# Editing a nanobody against a Porphyromonas redox-active protein

The target is a redox-active protein from an unclassified Porphyromonas.

Target sequence: MASTFFHNASNNWNCAQSVHKSQQELTGLTDDDIELIYRSKGGGRAEGGMCGAIYAASSLINAEHSAQLIETFRQRAGGLTCAELKGKYNRPCSALVDMAQEILLATQATLNEENR

Starting nanobody, numbered sequentially along the chain: QVQLQESGGGTVQPGGSLKLSCSAAPEIIRAVLHIGWFRQAPGQEREFVAGIRWRLGTTYYADSVKGRFTISRDNAMNAVYLQMNSVKAEDTAVYYCAAHRGINRLRSESDVDYWGQGTQVTVSS

A model of the two together, with the target as the first chain:
């Protein structure tokens, strides 16, 4: 579960870093890479105020397929921005992190099917 | 500015060997998780050949080339290589270096975020 990395004692990682950490065995990014690259993508600081969890998940899928992943998240979570998700719908960040991870893994499984 | 640049194409006899190279710009290496090769024969769509997870080094291949082609990397040179052995007439194609940022394997053109310009490989008797 990506939420196990969210605000963990060792790193105090944000939503974006937590999603990236959850995929570390597939990315090969080090903990230092995750700190350097994705620290600035949490707390509504991603472009357009986007939720860091879905921002990170969309960065882990190629561009042609990222729009569908983002739309799936929007439908399930009720929005895309921190303002919408926390202010309007009061969604807990740990749930958003795990939702983004689930959608990413489902999208990846579809893309990895042979004979498509 | 050139993001992916292939080299090493040429003419080779059936059963022979050829090594292709792909040089990646530093910004591409930082952005992508997979680098690999596609090929396109005349009148056909580009098809996947081989891929490598850049940071992890794990490799994967299309069934049609498995056992004959080997993909490898050189981290210091930001380069990926395709060693083509036991080549056949059906290996004649333009070979493209390809890369993408996603965690899924390269399998189809729709997975690719960055393309090279291509290098011709001709297998002729």

Every structure and binding effect described here is computed rather than measured.

## Mutant 1: R55S and S110G

The R55S, S110G mutant is one to drop: it is predicted to bind far worse than the starting design, which remains the incumbent. In the binder, Arg55 of CDR2 rests against target Gly28 and Leu29, while the backbone of Ser110 in CDR3 hydrogen-bonds to target Asn62 and His65. The mutant cannot be placed reliably. Lost reach at 55 or a looser backbone at 110 could be responsible.

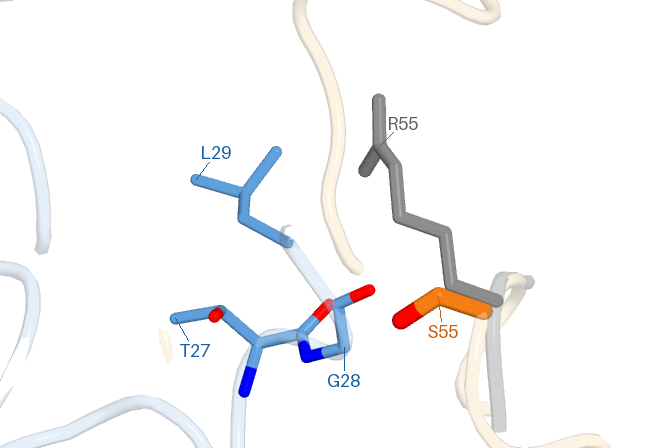
R55S laid onto the incumbent's pose, with the old side chain gray, the new one orange, and target Thr27, Gly28 and Leu29 blue. Here and below, any dashes link polar atoms that lie close in one sampled model; some don't hold up in repeat predictions, and the text doesn't count them.

## Mutant 2: I103F and R105K

Making I103F and R105K in CDR3 greatly weakens predicted binding. Binder Ile103 nestles among target Gln23, Leu26, Leu60, Leu104 and Gln108, and its backbone hydrogen-bonds to that of Leu60. Binder Arg105 only grazes target Asn112. No dependable pose emerges for the mutant. An aromatic ring may fit this leucine-lined pocket poorly, though the edits are not tested separately.

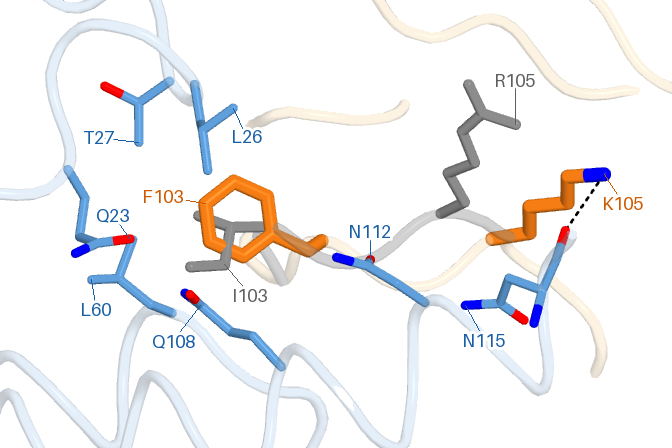
I103F and R105K with target Gln23, Leu26, Leu60, Gln108 and Asn112.

## Mutant 3: L33E

L33E is a large loss for predicted binding. Leu33 in the binder's CDR1 lies against target Thr27, and with glutamate there the binding mode becomes uncertain. A plausible cost is that a carboxylate must shed water to occupy a spot suited to a nonpolar side chain.

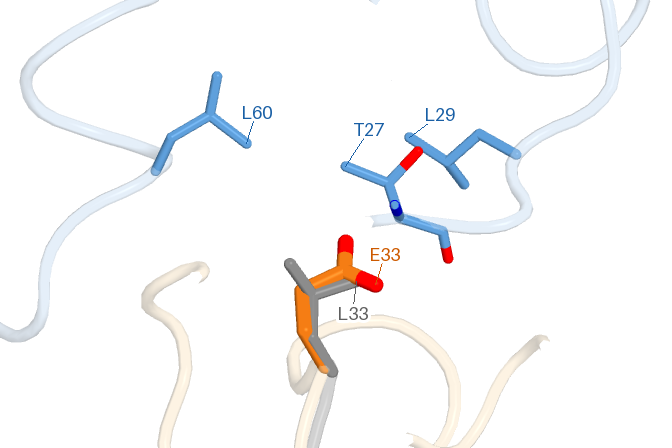
L33E laid onto the incumbent's pose, with target Thr27, Leu29 and Leu60.

## Mutant 4: D113F

Given D113F, predicted binding drops. Binder Asp113, late in CDR3, leans on target Asn62 and hydrogen-bonds to the backbone of target Ala63. A phenyl ring cannot make that bond, which may explain the loss, although the mutant yields no trustworthy pose to inspect.

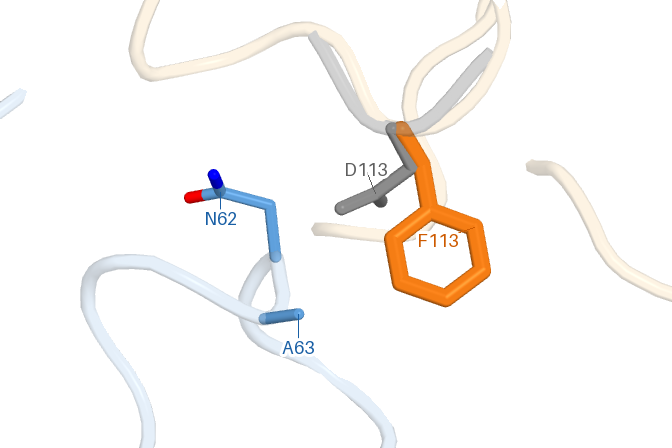
D113F laid onto the incumbent's pose, with target Asn62 and Ala63.

## Mutant 5: L56V

The short version for L56V: worse binding is expected. Binder Leu56 in CDR2 contacts target Leu26 and Gly28. Valine is also hydrophobic, but it is shorter and branches closer to the backbone, so it may not cover the same surface. Its own contacts remain uncertain.

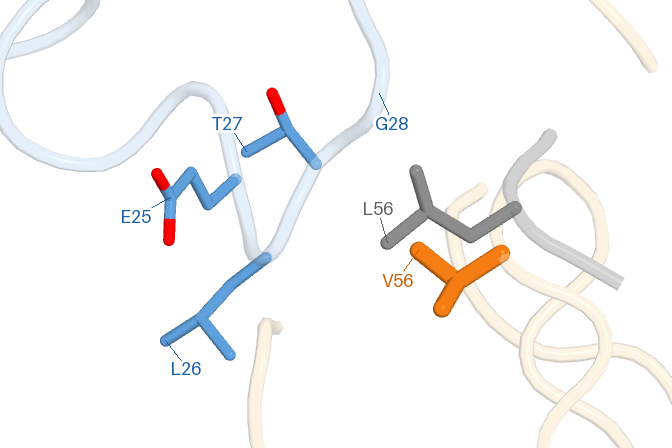
L56V with target Glu25, Leu26, Thr27 and Gly28.

## Mutant 6: L56R and I103R

If L56R and I103R are introduced, the predicted verdict is severe impairment. Both original binder residues touch target Leu26, and Ile103 also reaches target Leu60 and Leu104. The mutant has no reliable placement. Long, charged side chains probably suit these nonpolar surfaces badly, but the blame cannot be divided between the edits.

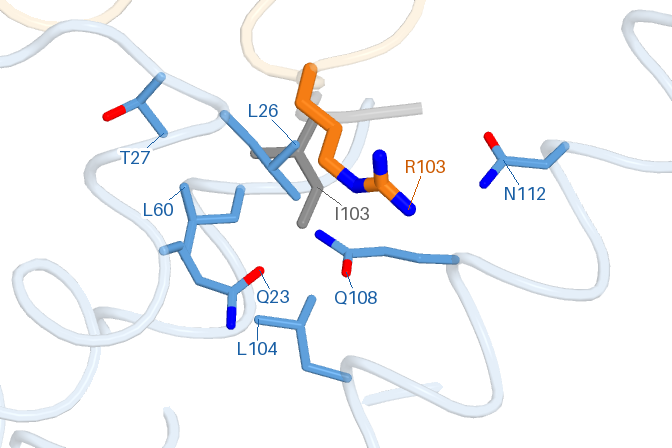
I103R with target Gln23, Leu26, Leu60, Leu104 and Gln108.

## Mutant 7: S108A

The S108A mutant is a keeper: it is predicted to bind better and becomes the incumbent. Ser108 in the binder's CDR3 has no consistent contact with the target, and alanine merely brushes target Asn115. The contacts do not explain the gain. Removing the hydroxyl might instead influence the loop's preferred shape.

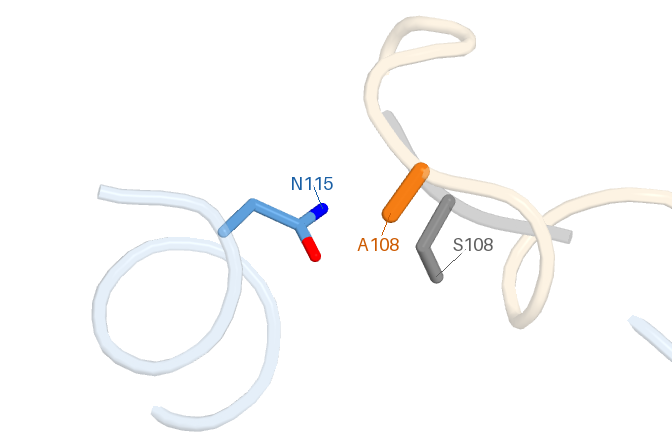
S108A with target Asn115.

## Mutant 8: H100Y

H100Y in the binder sharply weakens modelled binding. His100, near the start of CDR3, sits against target Asn62, a residue that binder Arg101, Ser110, Asp111 and Asp113 also engage in the starting design. The mutant's pose is unresolved. The larger tyrosine may be hard to accommodate in so crowded a neighborhood.

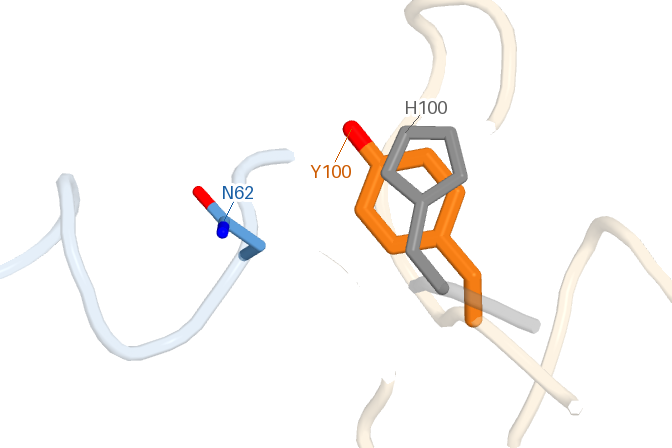
H100Y with target Asn62.

## Mutant 9: R107L

R107L is a gain for predicted binding, and it joins S108A in the incumbent. Binder Arg107 in CDR3 lies against target Asn115, whereas leucine settles on target Asn112. Nearby, binder Arg105 gains a hydrogen bond to the backbone of that same Asn112. The shorter, uncharged side chain may let this stretch of loop seat better, so part of the benefit could come through a neighbor.

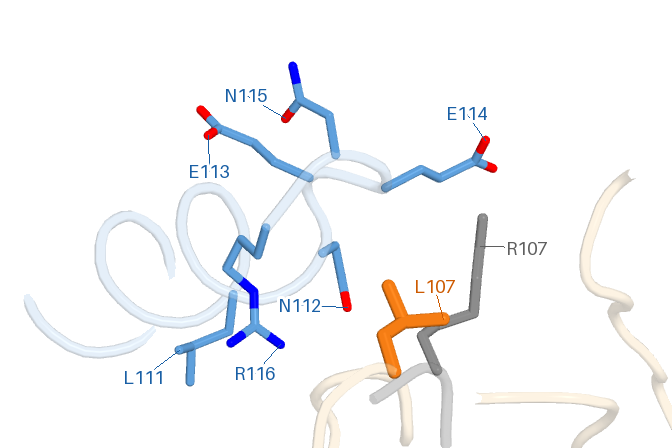
R107L with the target stretch from Leu111 to Arg116.

## Mutant 10: L56M and V112M

With L56M and V112M, computed binding falls. Binder residue 56 trades contact with target Leu26 for Thr27, and binder residue 112 in CDR3 loses its faint touch on target Asn62.

The effects spread. Binder Arg53 and Asn104 gain hydrogen bonds to the backbones of target Leu26 and Gln108, respectively, but Asn104 loses its bond to target Asn62. Binder Ile103 picks up target Thr27 while leaving Leu104 and Gln108. The new bonds apparently fail to offset the disturbed packing, and either edit could be the cause.

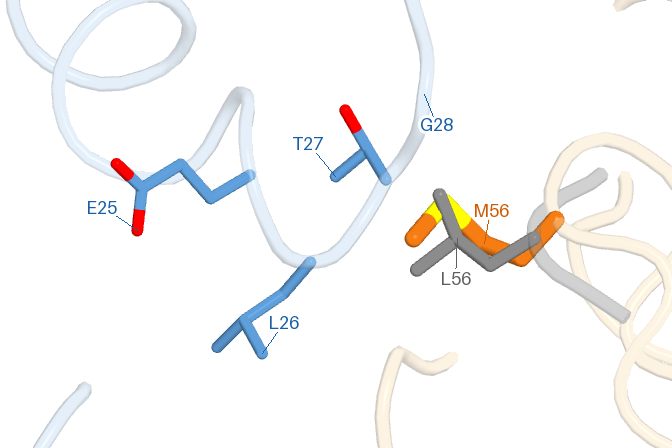
L56M with target Glu25, Leu26, Thr27 and Gly28.

## Mutant 11: N104R

In short, N104R is predicted to bind far worse. Binder Asn104 in CDR3 touches target Ile61 and Leu111 and hydrogen-bonds to Asn62. Arginine instead lies along target Gln108 and Leu111 and bonds to Asn112, and the pose shifts. Binder Ile103 loses target Gln23 and Leu104, and the backbone of binder Arg105 loses its bond to Asn112. Accommodating the long side chain seems to unseat its neighbors.

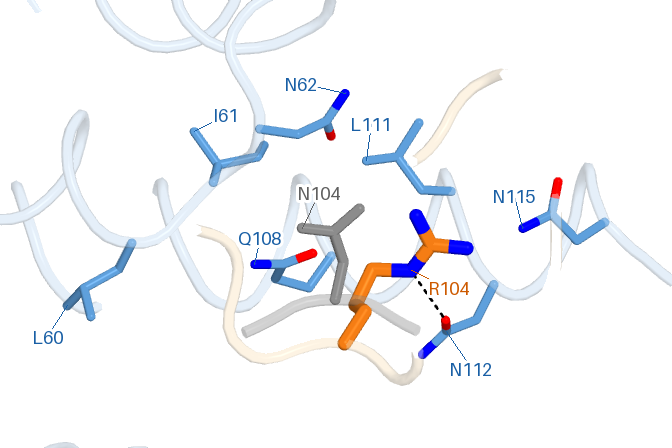
N104R with target Ile61, Asn62, Gln108, Leu111 and Asn112.

## Mutant 12: D111N

If D111N is introduced, predicted binding is heavily impaired. Binder Asp111 in CDR3 forms a salt bridge with target Arg116, hydrogen-bonds to His65, and bonds through its backbone to Asn62. Asparagine makes only glancing contacts. Binder Asn104 also loses its bond to Asn62, and binder Arg105 loosens its hold on target Asn112. Because the edit roughly preserves size, the missing negative charge is the likely cause.

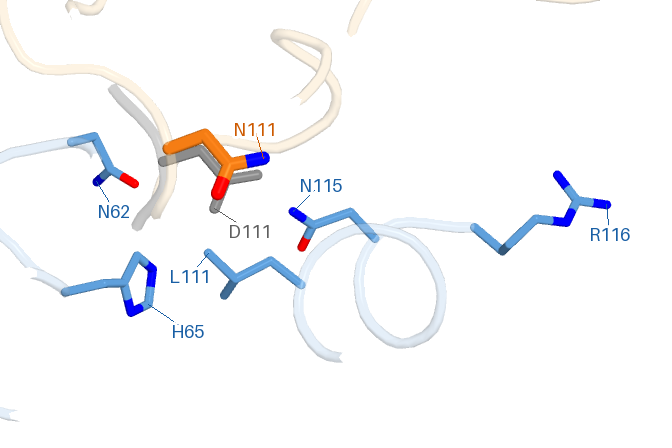
D111N with target Asn62, His65, Leu111, Asn115 and Arg116.

## Mutant 13: H34N and N104T

The H34N, N104T mutant is one to keep: predicted binding improves, and both edits enter the incumbent. Binder residue 34 in CDR1 makes no lasting target contact before or after. Binder Thr104 gives up asparagine's contacts with target Ile61 and Asn62, keeps Leu111, and adds Gln108 and Asn112. Elsewhere, binder Arg55 gains a hydrogen bond to the backbone of target Gly28, while binder Arg105 stops packing against Asn112.

Compact threonine may suit this helical face of the target, but an indirect contribution from H34N cannot be excluded.

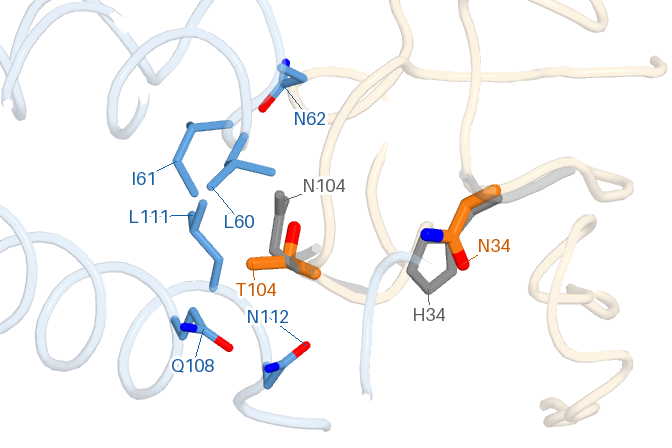
N104T and H34N with target Ile61, Asn62, Gln108, Leu111 and Asn112.

## Mutant 14: L33N

L33N in the binder greatly weakens predicted binding. Asparagine still meets target Thr27, yet binder Arg55 loses its bond to the target's Gly28 backbone and its salt bridge with target Asp33. Binder Arg101 also comes away from target Asn62. Together with L33E, this suggests that a nonpolar residue here supports the surrounding interface.

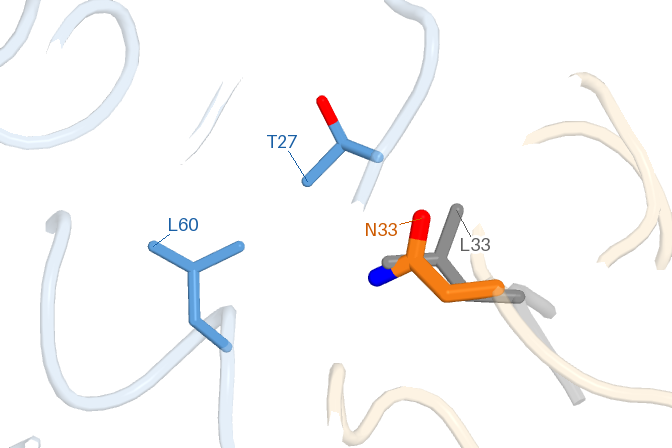
L33N with target Thr27 and Leu60.

## Mutant 15: L56F

L56F is a major loss for modelled binding. Binder Leu56 fits against target Leu26 and Gly28, whereas the phenylalanine mutant finds no convincing pose. Valine also falls short here, as do the paired edits containing methionine or arginine. The site appears to depend on leucine's shape as well as its hydrophobicity.

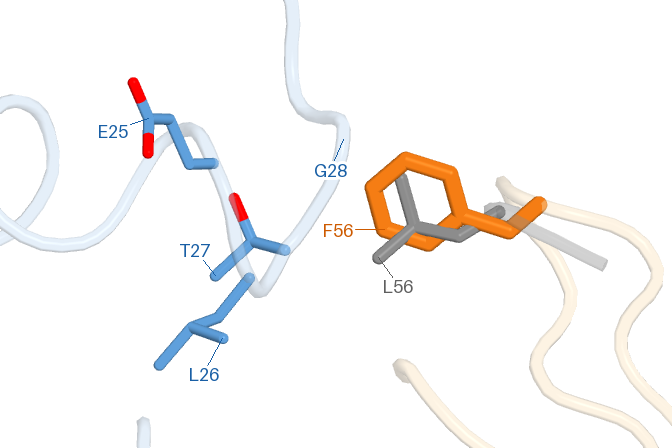
L56F with target Glu25, Leu26, Thr27 and Gly28.

## Mutant 16: S110G

Given S110G alone, predicted binding drops steeply. Glycine keeps the binder's backbone hydrogen bond to target Asn62 but lacks the hydroxyl that bonds to target His65. The bond from binder Arg55 to target Gly28 also disappears. The missing hydroxyl and added flexibility may both matter, and this edit could account for some of the loss in mutant 1.

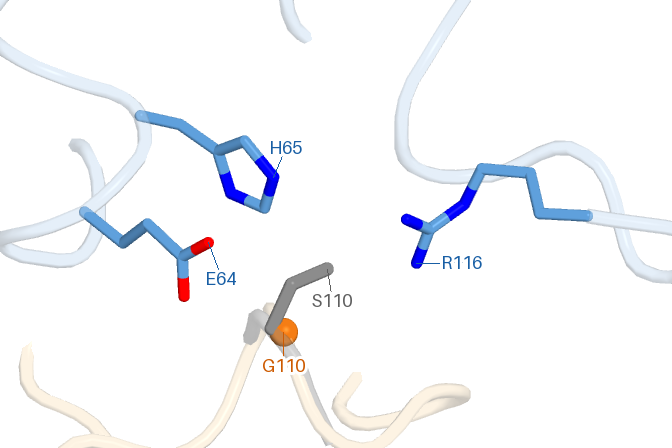
S110G with target Glu64, His65 and Arg116.

## Mutant 17: I103T and R105Q

The short version for I103T with R105Q: weaker binding is predicted. Binder Thr103 retains target Leu26, Leu60 and the backbone pairing, and adds hydrogen bonds to Gln108 and the Leu60 backbone. However, it no longer packs against target Gln23, Leu104 or Gln108.

Binder Arg105 has hydrogen bonds with target Asn112 and a salt bridge with Glu114, whereas glutamine just skims Asn112. Binder Leu107 loses Asn112 too, and binder Arg55 loses its bond to target Gly28. Both a less filled pocket and the lost charge are plausible causes.

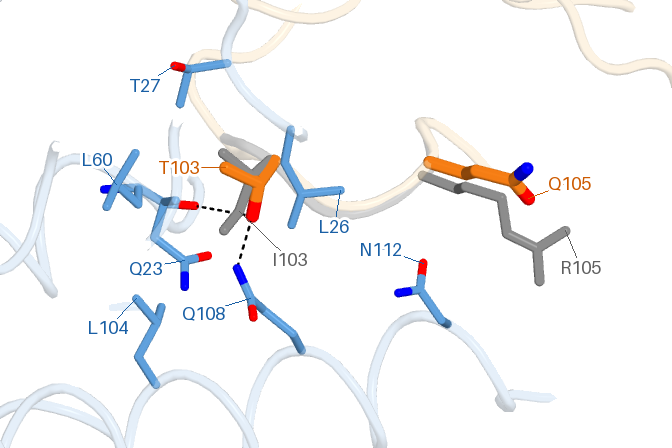
I103T and R105Q with target Gln23, Leu26, Leu60, Leu104, Gln108 and Asn112.

## Mutant 18: A108S

If A108S is introduced, the computed verdict is a large impairment. Binder Ala108 hardly reaches target Arg116, and the restored serine only brushes Asn115. Farther away, binder Arg55 loses its bond to target Gly28 and its salt bridge with Asp33, and the backbone of binder Arg105 loses its bond to target Asn112. As in mutant 7, alanine is favored, probably through an indirect effect on how the binder sits.

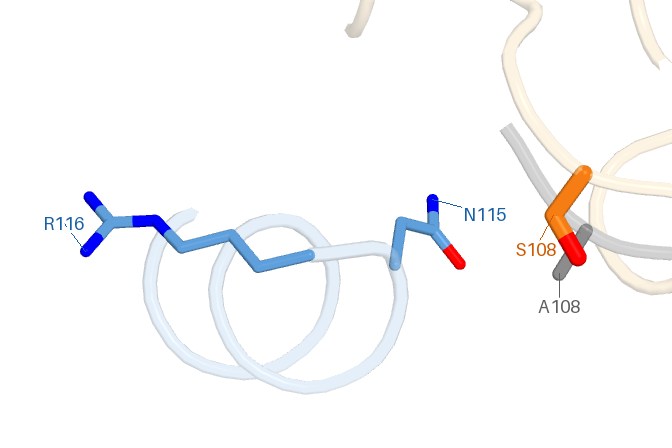
A108S with target Asn115 and Arg116.

## The final design

The best design overall is mutant 13, which carries H34N, N104T, R107L and S108A. It is predicted to bind far better than the starting nanobody, and its interface is modelled with confidence.

Final sequence: QVQLQESGGGTVQPGGSLKLSCSAAPEIIRAVLNIGWFRQAPGQEREFVAGIRWRLGTTYYADSVKGRFTISRDNAMNAVYLQMNSVKAEDTAVYYCAAHRGITRLLAESDVDYWGQGTQVTVSS

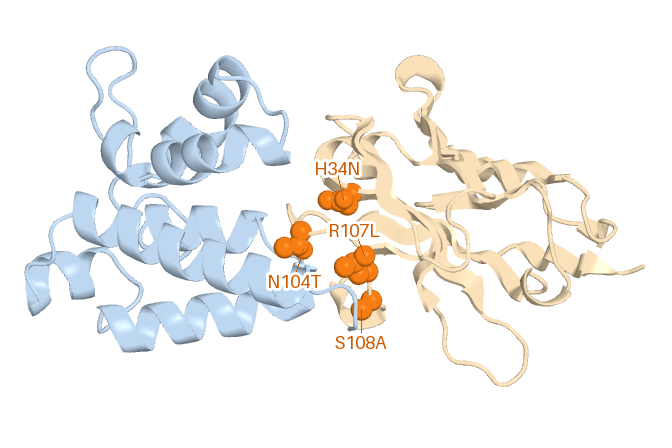
The whole final complex, with the target pale blue, the binder pale orange, and side chains that differ from the start as orange spheres.

## What this target wants from a binder

The predictions favor an interface led by CDR3, with a branched, nonpolar Ile103 in the pocket lined by target Leu26, Leu60 and Leu104. Leucines at binder positions 33 and 56 cover target Leu26 through Gly28, and binder Arg55 pairs with target Asp33.

Around target Asn62, polar side chains are favored. Binder Ser110 offers a hydroxyl to target His65, Asp111 a negative charge to target Arg116, and Asp113 a hydrogen bond to the target's Ala63 backbone. Binder His100 rests on Asn62, and binder Arg101, never edited, bonds to target Ser66 and the backbones of Ser58 and Ile61.

Toward the target's C-terminus, the predictions favor leucine at binder position 107 and alanine at 108, with Arg105 reaching target Glu114. Threonine at binder position 104 is supported only in combination with H34N.

The predictions argue against polar replacements at binder position 33, smaller or aromatic ones at 56, and bulky ones at 100, 104 and 113. They also disfavor glycine at 110, serine at 108 and neutralizing Asp111. Every mutant that replaces Ile103 fares worse, though each carries a second edit. An added hydrogen bond is best judged alongside the packing and charge pairs lost with it.